# Fitting a nanobody to a Sanguibacter tautomerase

The nanobody covers a mostly helical surface of a tautomerase enzyme from Sanguibacter, where exposed valine and leucine side chains lie among arginines and acidic residues. Every complex described here is a computer model, and every binding outcome is predicted from those models rather than measured.

Target sequence: MGQLIVHGRRSQWLDQRTELSDVLHEALVDAWQYPVEKRFQRFVWLDDDDLVAPQRGPRYLVVQVVAFAGRSQPARRELIRQLYVRVCGRFDLPLDDLEIVIIESPRDSWGIRGVSGDELTLGYTVDL

Starting nanobody: QVQLQESGGGLVQAGGSLRLSCAASGFTFDDLYDGWYRQAPGKEREFVAWISINGKTDYADSVKGRFTISRDNAKNTVYLQMNSLKPEDTAVYYCARIEFTRRGGRQYWGQGTQVTVSS

Co-folded model of the target and the binder:
Amino acid sequence: MGQLIVHGRRSQWLDQRTELSDVLHEALVDAWQYPVEKRFQRFVWLDDDDLVAPQRGPRYLVVQVVAFAGRSQPARRELIRQLYVRVCGRFDLPLDDLEIVIIESPRDSWGIRGVSGDELTLGYTVDL
Amino acid sequence: QVQLQESGGGLVQAGGSLRLSCAASGFTFDDLYDGWYRQAPGKEREFVAWISINGKTDYADSVKGRFTISRDNAKNTVYLQMNSLKPEDTAVYYCARIEFTRRGGRQYWGQGTQVTVSS
């Protein structure tokens, strides 16, 4: 399971949300061999005064990746690198204006499709 | 410090081909991505292609099947082979490098080379 939560300024990103959604999903699919049809994203656009980051630029983004635990450190590093390359490259975003957190939770701590995550048979690998 | 120098731009007729080169000078340490971006007059800079140190690539949808990015690690040079060129490919083409170092990421840009595709 991979759910993305994206925080940024509404004034900077509202008109680019669709392209950003595609770029983020491409990174996840490529880095983790993630199923292309499983796109789960939430965009939390903030008013300018509600995002405090004075040492970052106006287009500062925080991307939280909430996922099943079990991916290796190299796999997690690859996703982080893909996000930097794809997002910063496509949007001309300084590297310091993108921060990424991978938040892992054990499969048995998820409720998905009406069952506990440990009760599911997955159509993709987690332990990369 | 890394310096990037593009070459190979010019005027070409629609349907033609060009090969851009980006020579990097300076020391290469860790993992890196090299890429090509372009900017047409009055438009924002857009992604064209990138290649990782291990040879993994990606392309913008508008150039897939027509453009090929490659790297010669011995020459520290990245190439963009552009085939089946269209007038909408007219732009200044920039190469860029992102290095992933223990001190943080570093991003470098070339000065650009003009590509003009006439109909």

Numbering is sequential along each chain and follows no antibody scheme. CDR1, CDR2 and CDR3 are the nanobody's binding loops. All substitutions are in the binder, and each variant is built on and compared with the reference, the best design so far.

## Serine in place of Phe29, arginine in place of Gln107

Phe29 in CDR1 has no lasting target contact, while Gln107 in CDR3 rests against target Leu95. What do these substitutions do?

Prediction: The variant outperforms in silico and becomes the reference. Arg107 forms a salt bridge with target Asp92 and hydrogen-bonds to the backbone of target Cys88 and Leu93. Ser29 remains unengaged, so arginine is the likelier contributor, though the two are not separated.

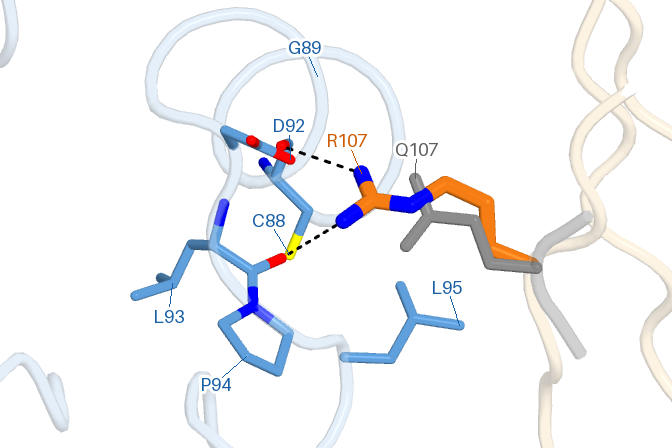
Arginine (orange) in place of Gln107 (gray), with target residues including Cys88, Asp92 and Leu93 in blue. These views use one predicted model apiece and draw its polar contacts as dashes; the discussion ignores those that don't recur across predictions.

## Arginines in place of Lys56 and Asp58, tyrosine in place of Ile98

In CDR2, Lys56 pairs with target Glu78 and Asp58 with target Arg86; Ile98 in CDR3 touches target Val85 and Leu95. How do larger side chains fare?

Prediction: Predicted affinity falls sharply, and no reliable pose emerges. Charge reversal beside target Arg86 may cause repulsion, although tyrosine could also crowd the interface.

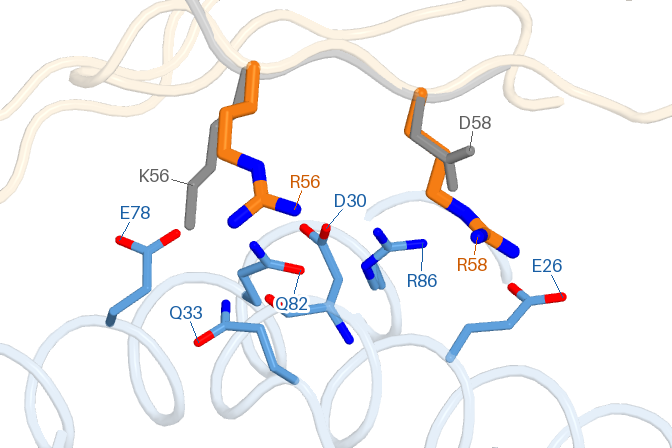
Arginines in place of Lys56 and Asp58, overlaid on the reference pose, with target Glu78 and Arg86.

## Valine in place of Tyr33, glutamine in place of Asp58

Tyr33 in CDR1 hydrogen-bonds to target Glu78 and lies against target Arg81 and Val85. What if it shrinks while Asp58, partner of target Arg86, turns neutral?

Prediction: The variant is expected to be a much weaker binder and cannot be placed with confidence. Losing aromatic packing and a salt bridge together is a plausible cause.

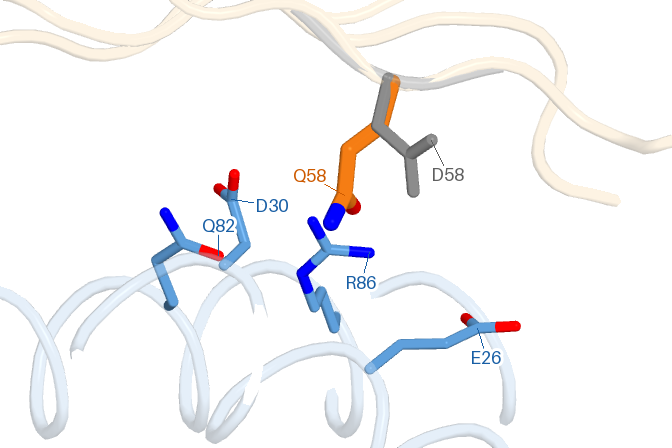
Glutamine in place of Asp58, overlaid on the reference pose, with target Gln82 and Arg86.

## Proline in place of Tyr33, leucine in place of Phe100

Tyr33 and CDR3's Phe100 both lean on target Arg81. What follows from replacing both aromatic rings?

Prediction: The pair is predicted to be damaging. Leu100 touches target Arg81 and Tyr84, but Pro33 disengages, the pose shifts, and binder Asp58 loses its salt bridge. The rings may help orient the nanobody.

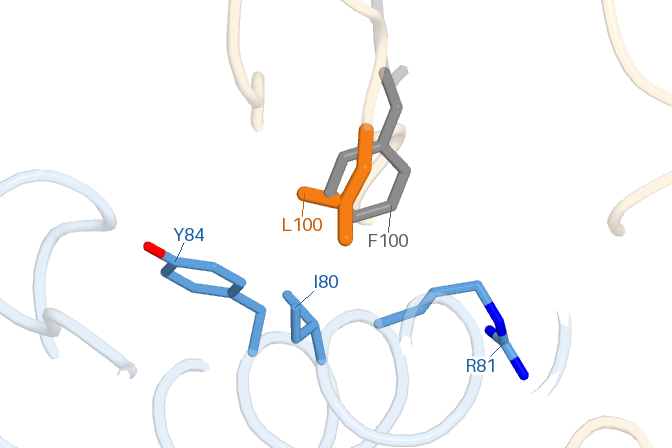
Leucine in place of Phe100, with target Ile80, Arg81 and Tyr84.

## Serine in place of Asp31, glycine in place of Asp58, asparagine in place of Arg107

These residues, one in each loop, form salt bridges with target Arg81, Arg86 and Asp92, respectively. How do neutral replacements compare?

Prediction: The variant underperforms badly in silico, with no trustworthy pose. Charge pairing probably matters collectively, but the individual shares are unresolved.

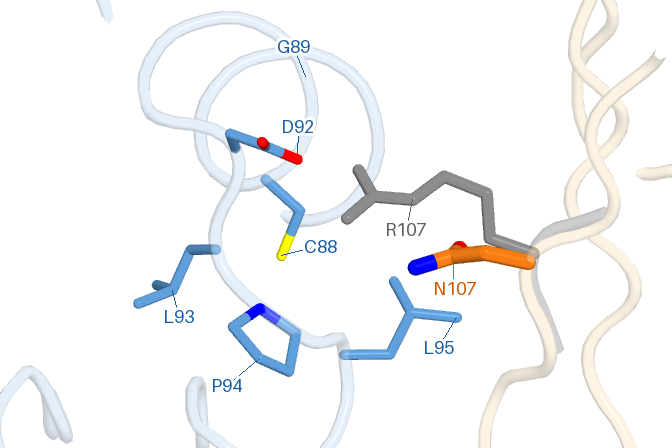
Asparagine in place of Arg107, with target Cys88, Asp92 and Leu93.

## Glutamate in place of Trp50, lysine in place of Arg107

Trp50 in CDR2 covers target Gln82 and Val85, and Arg107 engages target Asp92 and nearby backbone. What does this combination do?

Prediction: Predicted affinity drops steeply, leaving the pose uncertain. Glutamate lacks tryptophan's broad surface, and lysine keeps arginine's charge without its branched hydrogen-bonding tip; either could contribute.

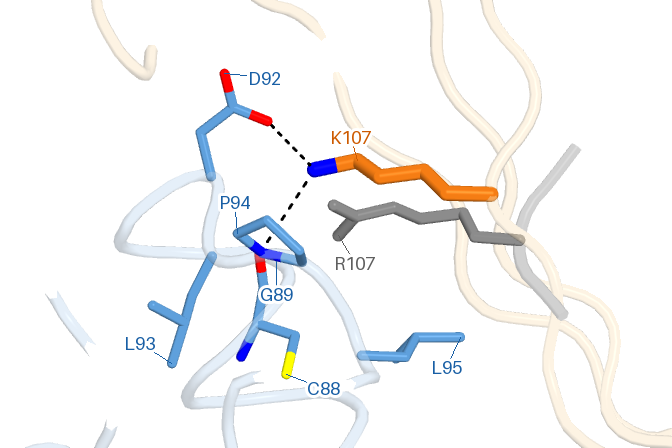
Lysine in place of Arg107, with target Cys88, Asp92 and Leu93.

## Aspartate in place of Tyr33

Tyr33 contacts target Glu78, Arg81 and Val85. How does an acid suit this mixed neighborhood?

Prediction: A weaker binder is expected. Asp33 forms a salt bridge with target Arg81 and still touches Val85, but this apparently cannot repay the loss of the ring and its hydrogen bond.

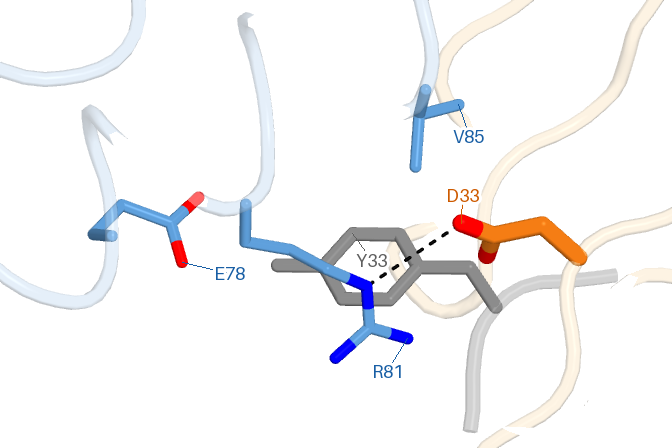
Aspartate in place of Tyr33, with target Glu78, Arg81 and Val85.

## Leucine in place of Ser52

Ser52 in CDR2 makes no consistent target contact. What does a longer, nonpolar side chain change?

Prediction: The substitution is predicted to be advantageous and joins the reference. Leu52 reaches target Gln82 and Val85, probably burying more nonpolar surface. Meanwhile, binder Asp58 gains a salt bridge with target Arg90, and binder Tyr33 loses its hydrogen bond.

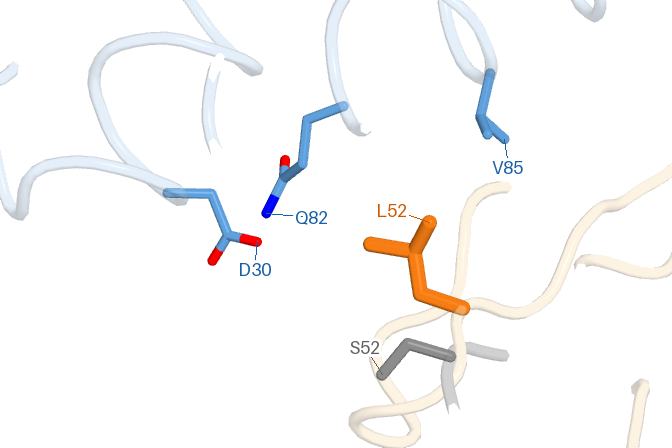
Leucine in place of Ser52, with target Asp30, Gln82 and Val85.

## Arginine in place of Asp31

Asp31 in CDR1 pairs with target Arg81. What happens when its charge is reversed?

Prediction: The reversal is predicted to be tolerated, with little change, and the reference keeps aspartate. Arg31 lies against target Arg81 despite their like charges, while binder Asn54 gains a hydrogen bond to target Asp30, perhaps compensating.

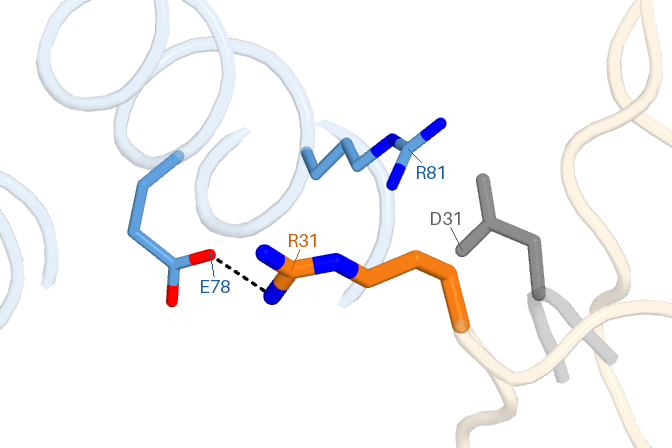
Arginine in place of Asp31, with target Glu78 and Arg81.

## Alanine in place of Arg107

Arg107 engages target Cys88, Asp92 and Leu93. How does a methyl group compare?

Prediction: Predicted affinity falls. Ala107 only grazes target Leu95, and this isolated substitution suggests that arginine's salt bridge and backbone hydrogen bonds help hold CDR3 against the target.

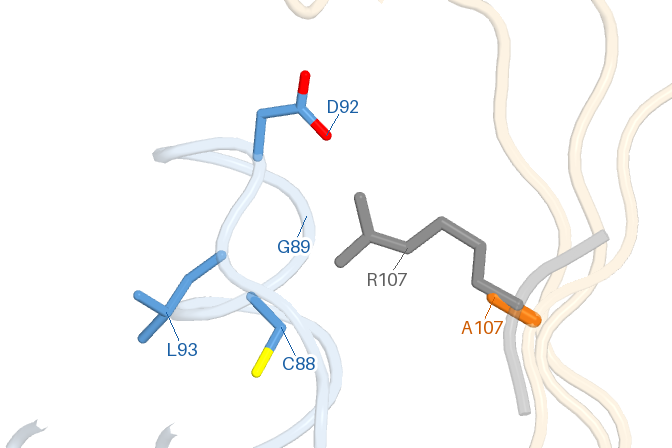
Alanine in place of Arg107, with target Cys88, Asp92 and Leu93.

## Glutamate in place of Trp50, tyrosine in place of Gly105

Trp50 now rests on target Val85 and Arg86, while Gly105 in CDR3 brushes target Leu95. What if one loop loses an aromatic and another gains one?

Prediction: The variant underperforms in silico. Tyr105 contacts target Arg81, Tyr84, Val85 and Leu95, and Glu50 pairs with target Arg90. However, the pose shifts and binder Tyr33, Tyr37 and Ile98 lose contacts, which may outweigh the gains.

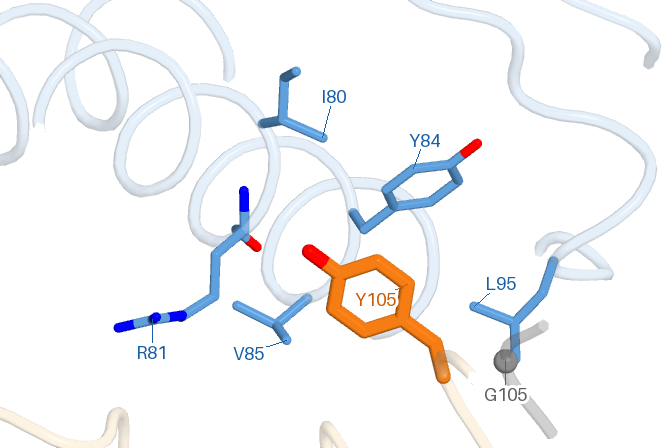
Tyrosine in place of Gly105, with target Arg81, Tyr84, Val85 and Leu95.

## Glutamate in place of Trp50

How does glutamate fare alone, replacing the ring that covers target Val85 and Arg86?

Prediction: It is predicted to be damaging. Glu50 again pairs with target Arg90, but the tryptophan's packing is gone. Here too, a salt bridge seems a poor exchange for an aromatic surface.

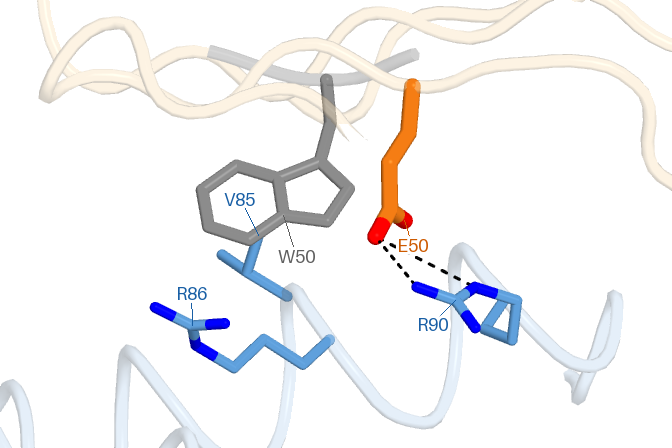
Glutamate in place of Trp50, with target Val85, Arg86 and Arg90.

## Serine in place of Leu52, threonine in place of Ile98

Leu52 touches target Gln82 and Val85, and Ile98 meets target Leu95. What do smaller, polar residues offer?

Prediction: The variant is expected to bind more weakly. Ser52 loses contact, and Thr98 touches target Val85 instead of Leu95. The earlier comparison at position 52 implicates the loss of leucine; threonine's share is unknown.

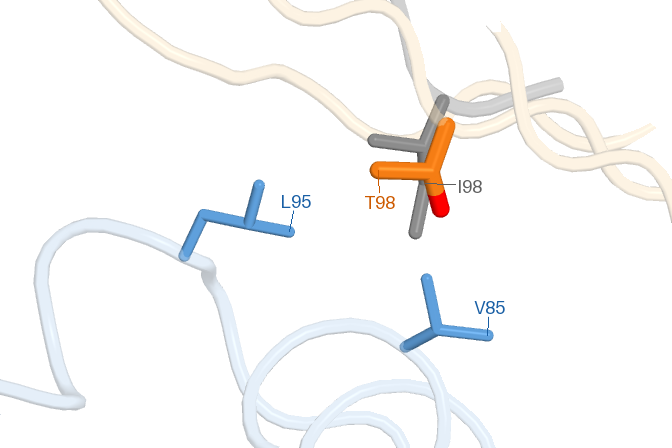
Threonine in place of Ile98, with target Val85 and Leu95.

## Isoleucine in place of Leu32, threonine in place of Ile53, arginine in place of Gly104

These positions lie in CDR1, CDR2 and CDR3, and none steadily touches the target. Does changing them matter?

Prediction: Predicted affinity rises, and all three substitutions enter the reference. Thr53 hydrogen-bonds to target Gln82, Arg104 pairs with target Asp96, and Ile32 stays unengaged. Binder Trp109 also meets target Asp92. The new polar contacts plausibly help, but no single substitution can take the credit.

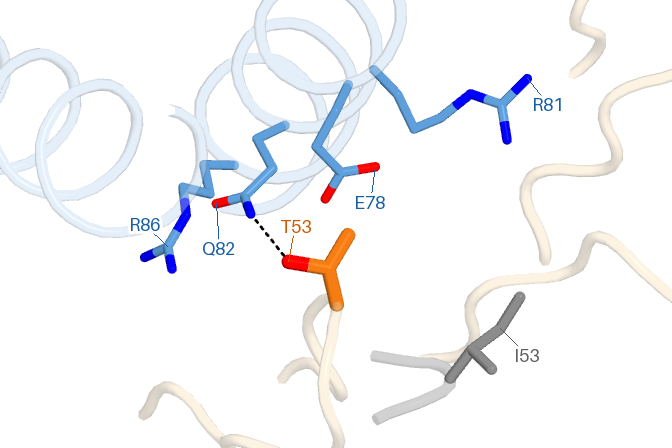
Threonine in place of Ile53, the earlier binder overlaid on the new pose, with target Gln82 and Arg86.

## Proline in place of Tyr33, leucine in place of Asp58, alanine in place of Gly105

Tyr33 covers target Arg81 and Val85, Asp58 pairs with target Arg90, and Gly105 skims target Leu95. How do aliphatic replacements perform?

Prediction: They are predicted to be severely damaging. Pro33 retains only target Val85, Leu58 touches target Arg86, and Ala105 still makes scant contact. The lost ring and salt bridge are the likeliest causes.

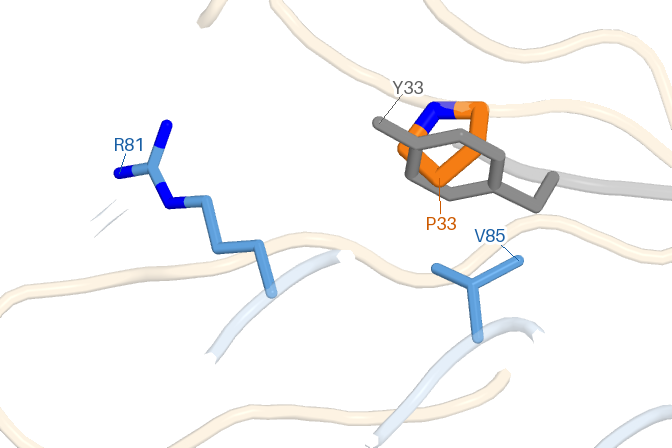
Proline in place of Tyr33, with target Arg81 and Val85.

## Phenylalanine in place of Tyr33

Tyr33 sits against target Arg81 and Val85. What does removing only its hydroxyl do?

Prediction: The variant underperforms in silico. Phe33 keeps target Val85 but trades Arg81 for Gly89, which binder Trp50 stops touching. The hydroxyl has no target hydrogen bond in this reference, so the contacts do not fully explain the result.

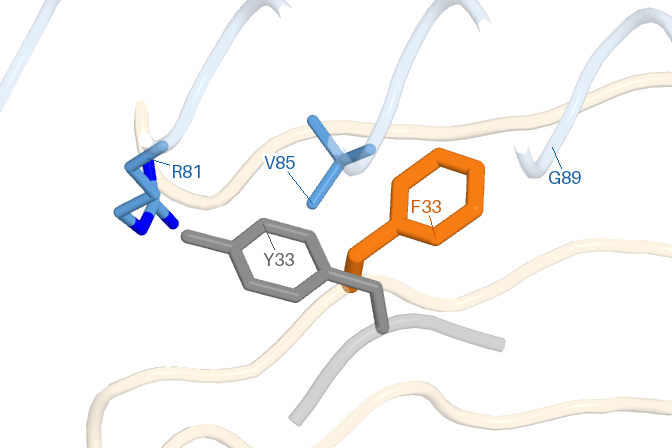
Phenylalanine in place of Tyr33, with target Arg81, Val85 and Gly89.

## Leucine in place of Thr53

Thr53 touches and hydrogen-bonds to target Gln82. How does leucine suit this CDR2 position?

Prediction: Predicted affinity declines. Leu53 finds no lasting partner, like the original isoleucine, suggesting that a small polar side chain fits better here.

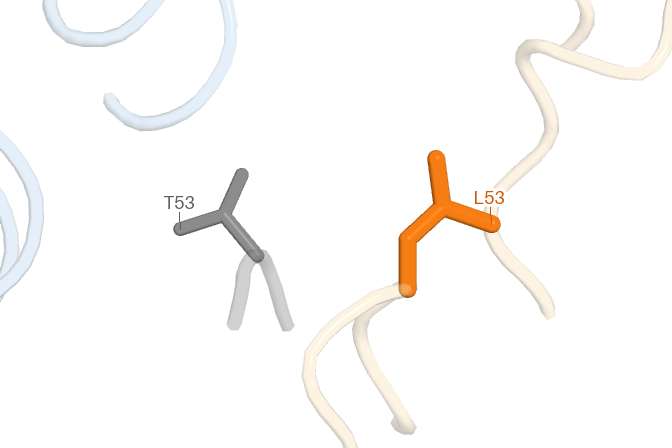
Leucine in place of Thr53, the earlier binder overlaid on the new pose, with no target residue near enough to draw.

## What this target wants from a binder

The best design overall carries Ser29, Ile32, Leu52, Thr53, Arg104 and Arg107. It far outperforms the start in silico, and its interface is modelled with moderate confidence.

Final nanobody: QVQLQESGGGLVQAGGSLRLSCAASGFTSDDIYDGWYRQAPGKEREFVAWILTNGKTDYADSVKGRFTISRDNAKNTVYLQMNSLKPEDTAVYYCARIEFTRRRGRRYWGQGTQVTVSS

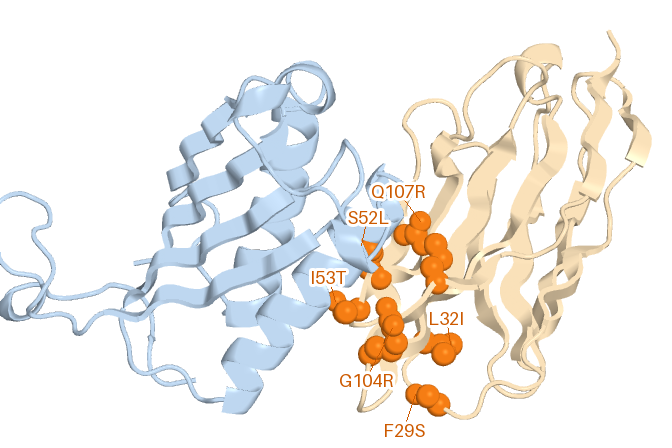
The final complex, with the target pale blue, the binder pale orange and side chains that differ from the start as orange spheres.

The predictions favor an aromatic and nonpolar center over the target stretch from Arg81 to Gly89, with tyrosine at binder position 33, tryptophan at 50 and leucine at 52. Binder Ile98 and Phe100 extend this packing, although neither is tested alone.

Around that center, they favor polar partners, most clearly arginine at 107 for target Asp92 and the neighboring backbone, and threonine at 53 for target Gln82. Aspartate at 58, facing target Arg86 or Arg90, and arginine at 104, facing target Asp96, have support only from combined substitutions. Binder position 31 tolerates either charge.

The models argue against trading the rings at 33 or 50 for acids, removing the hydroxyl at 33, truncating Arg107, or stripping several salt bridges at once.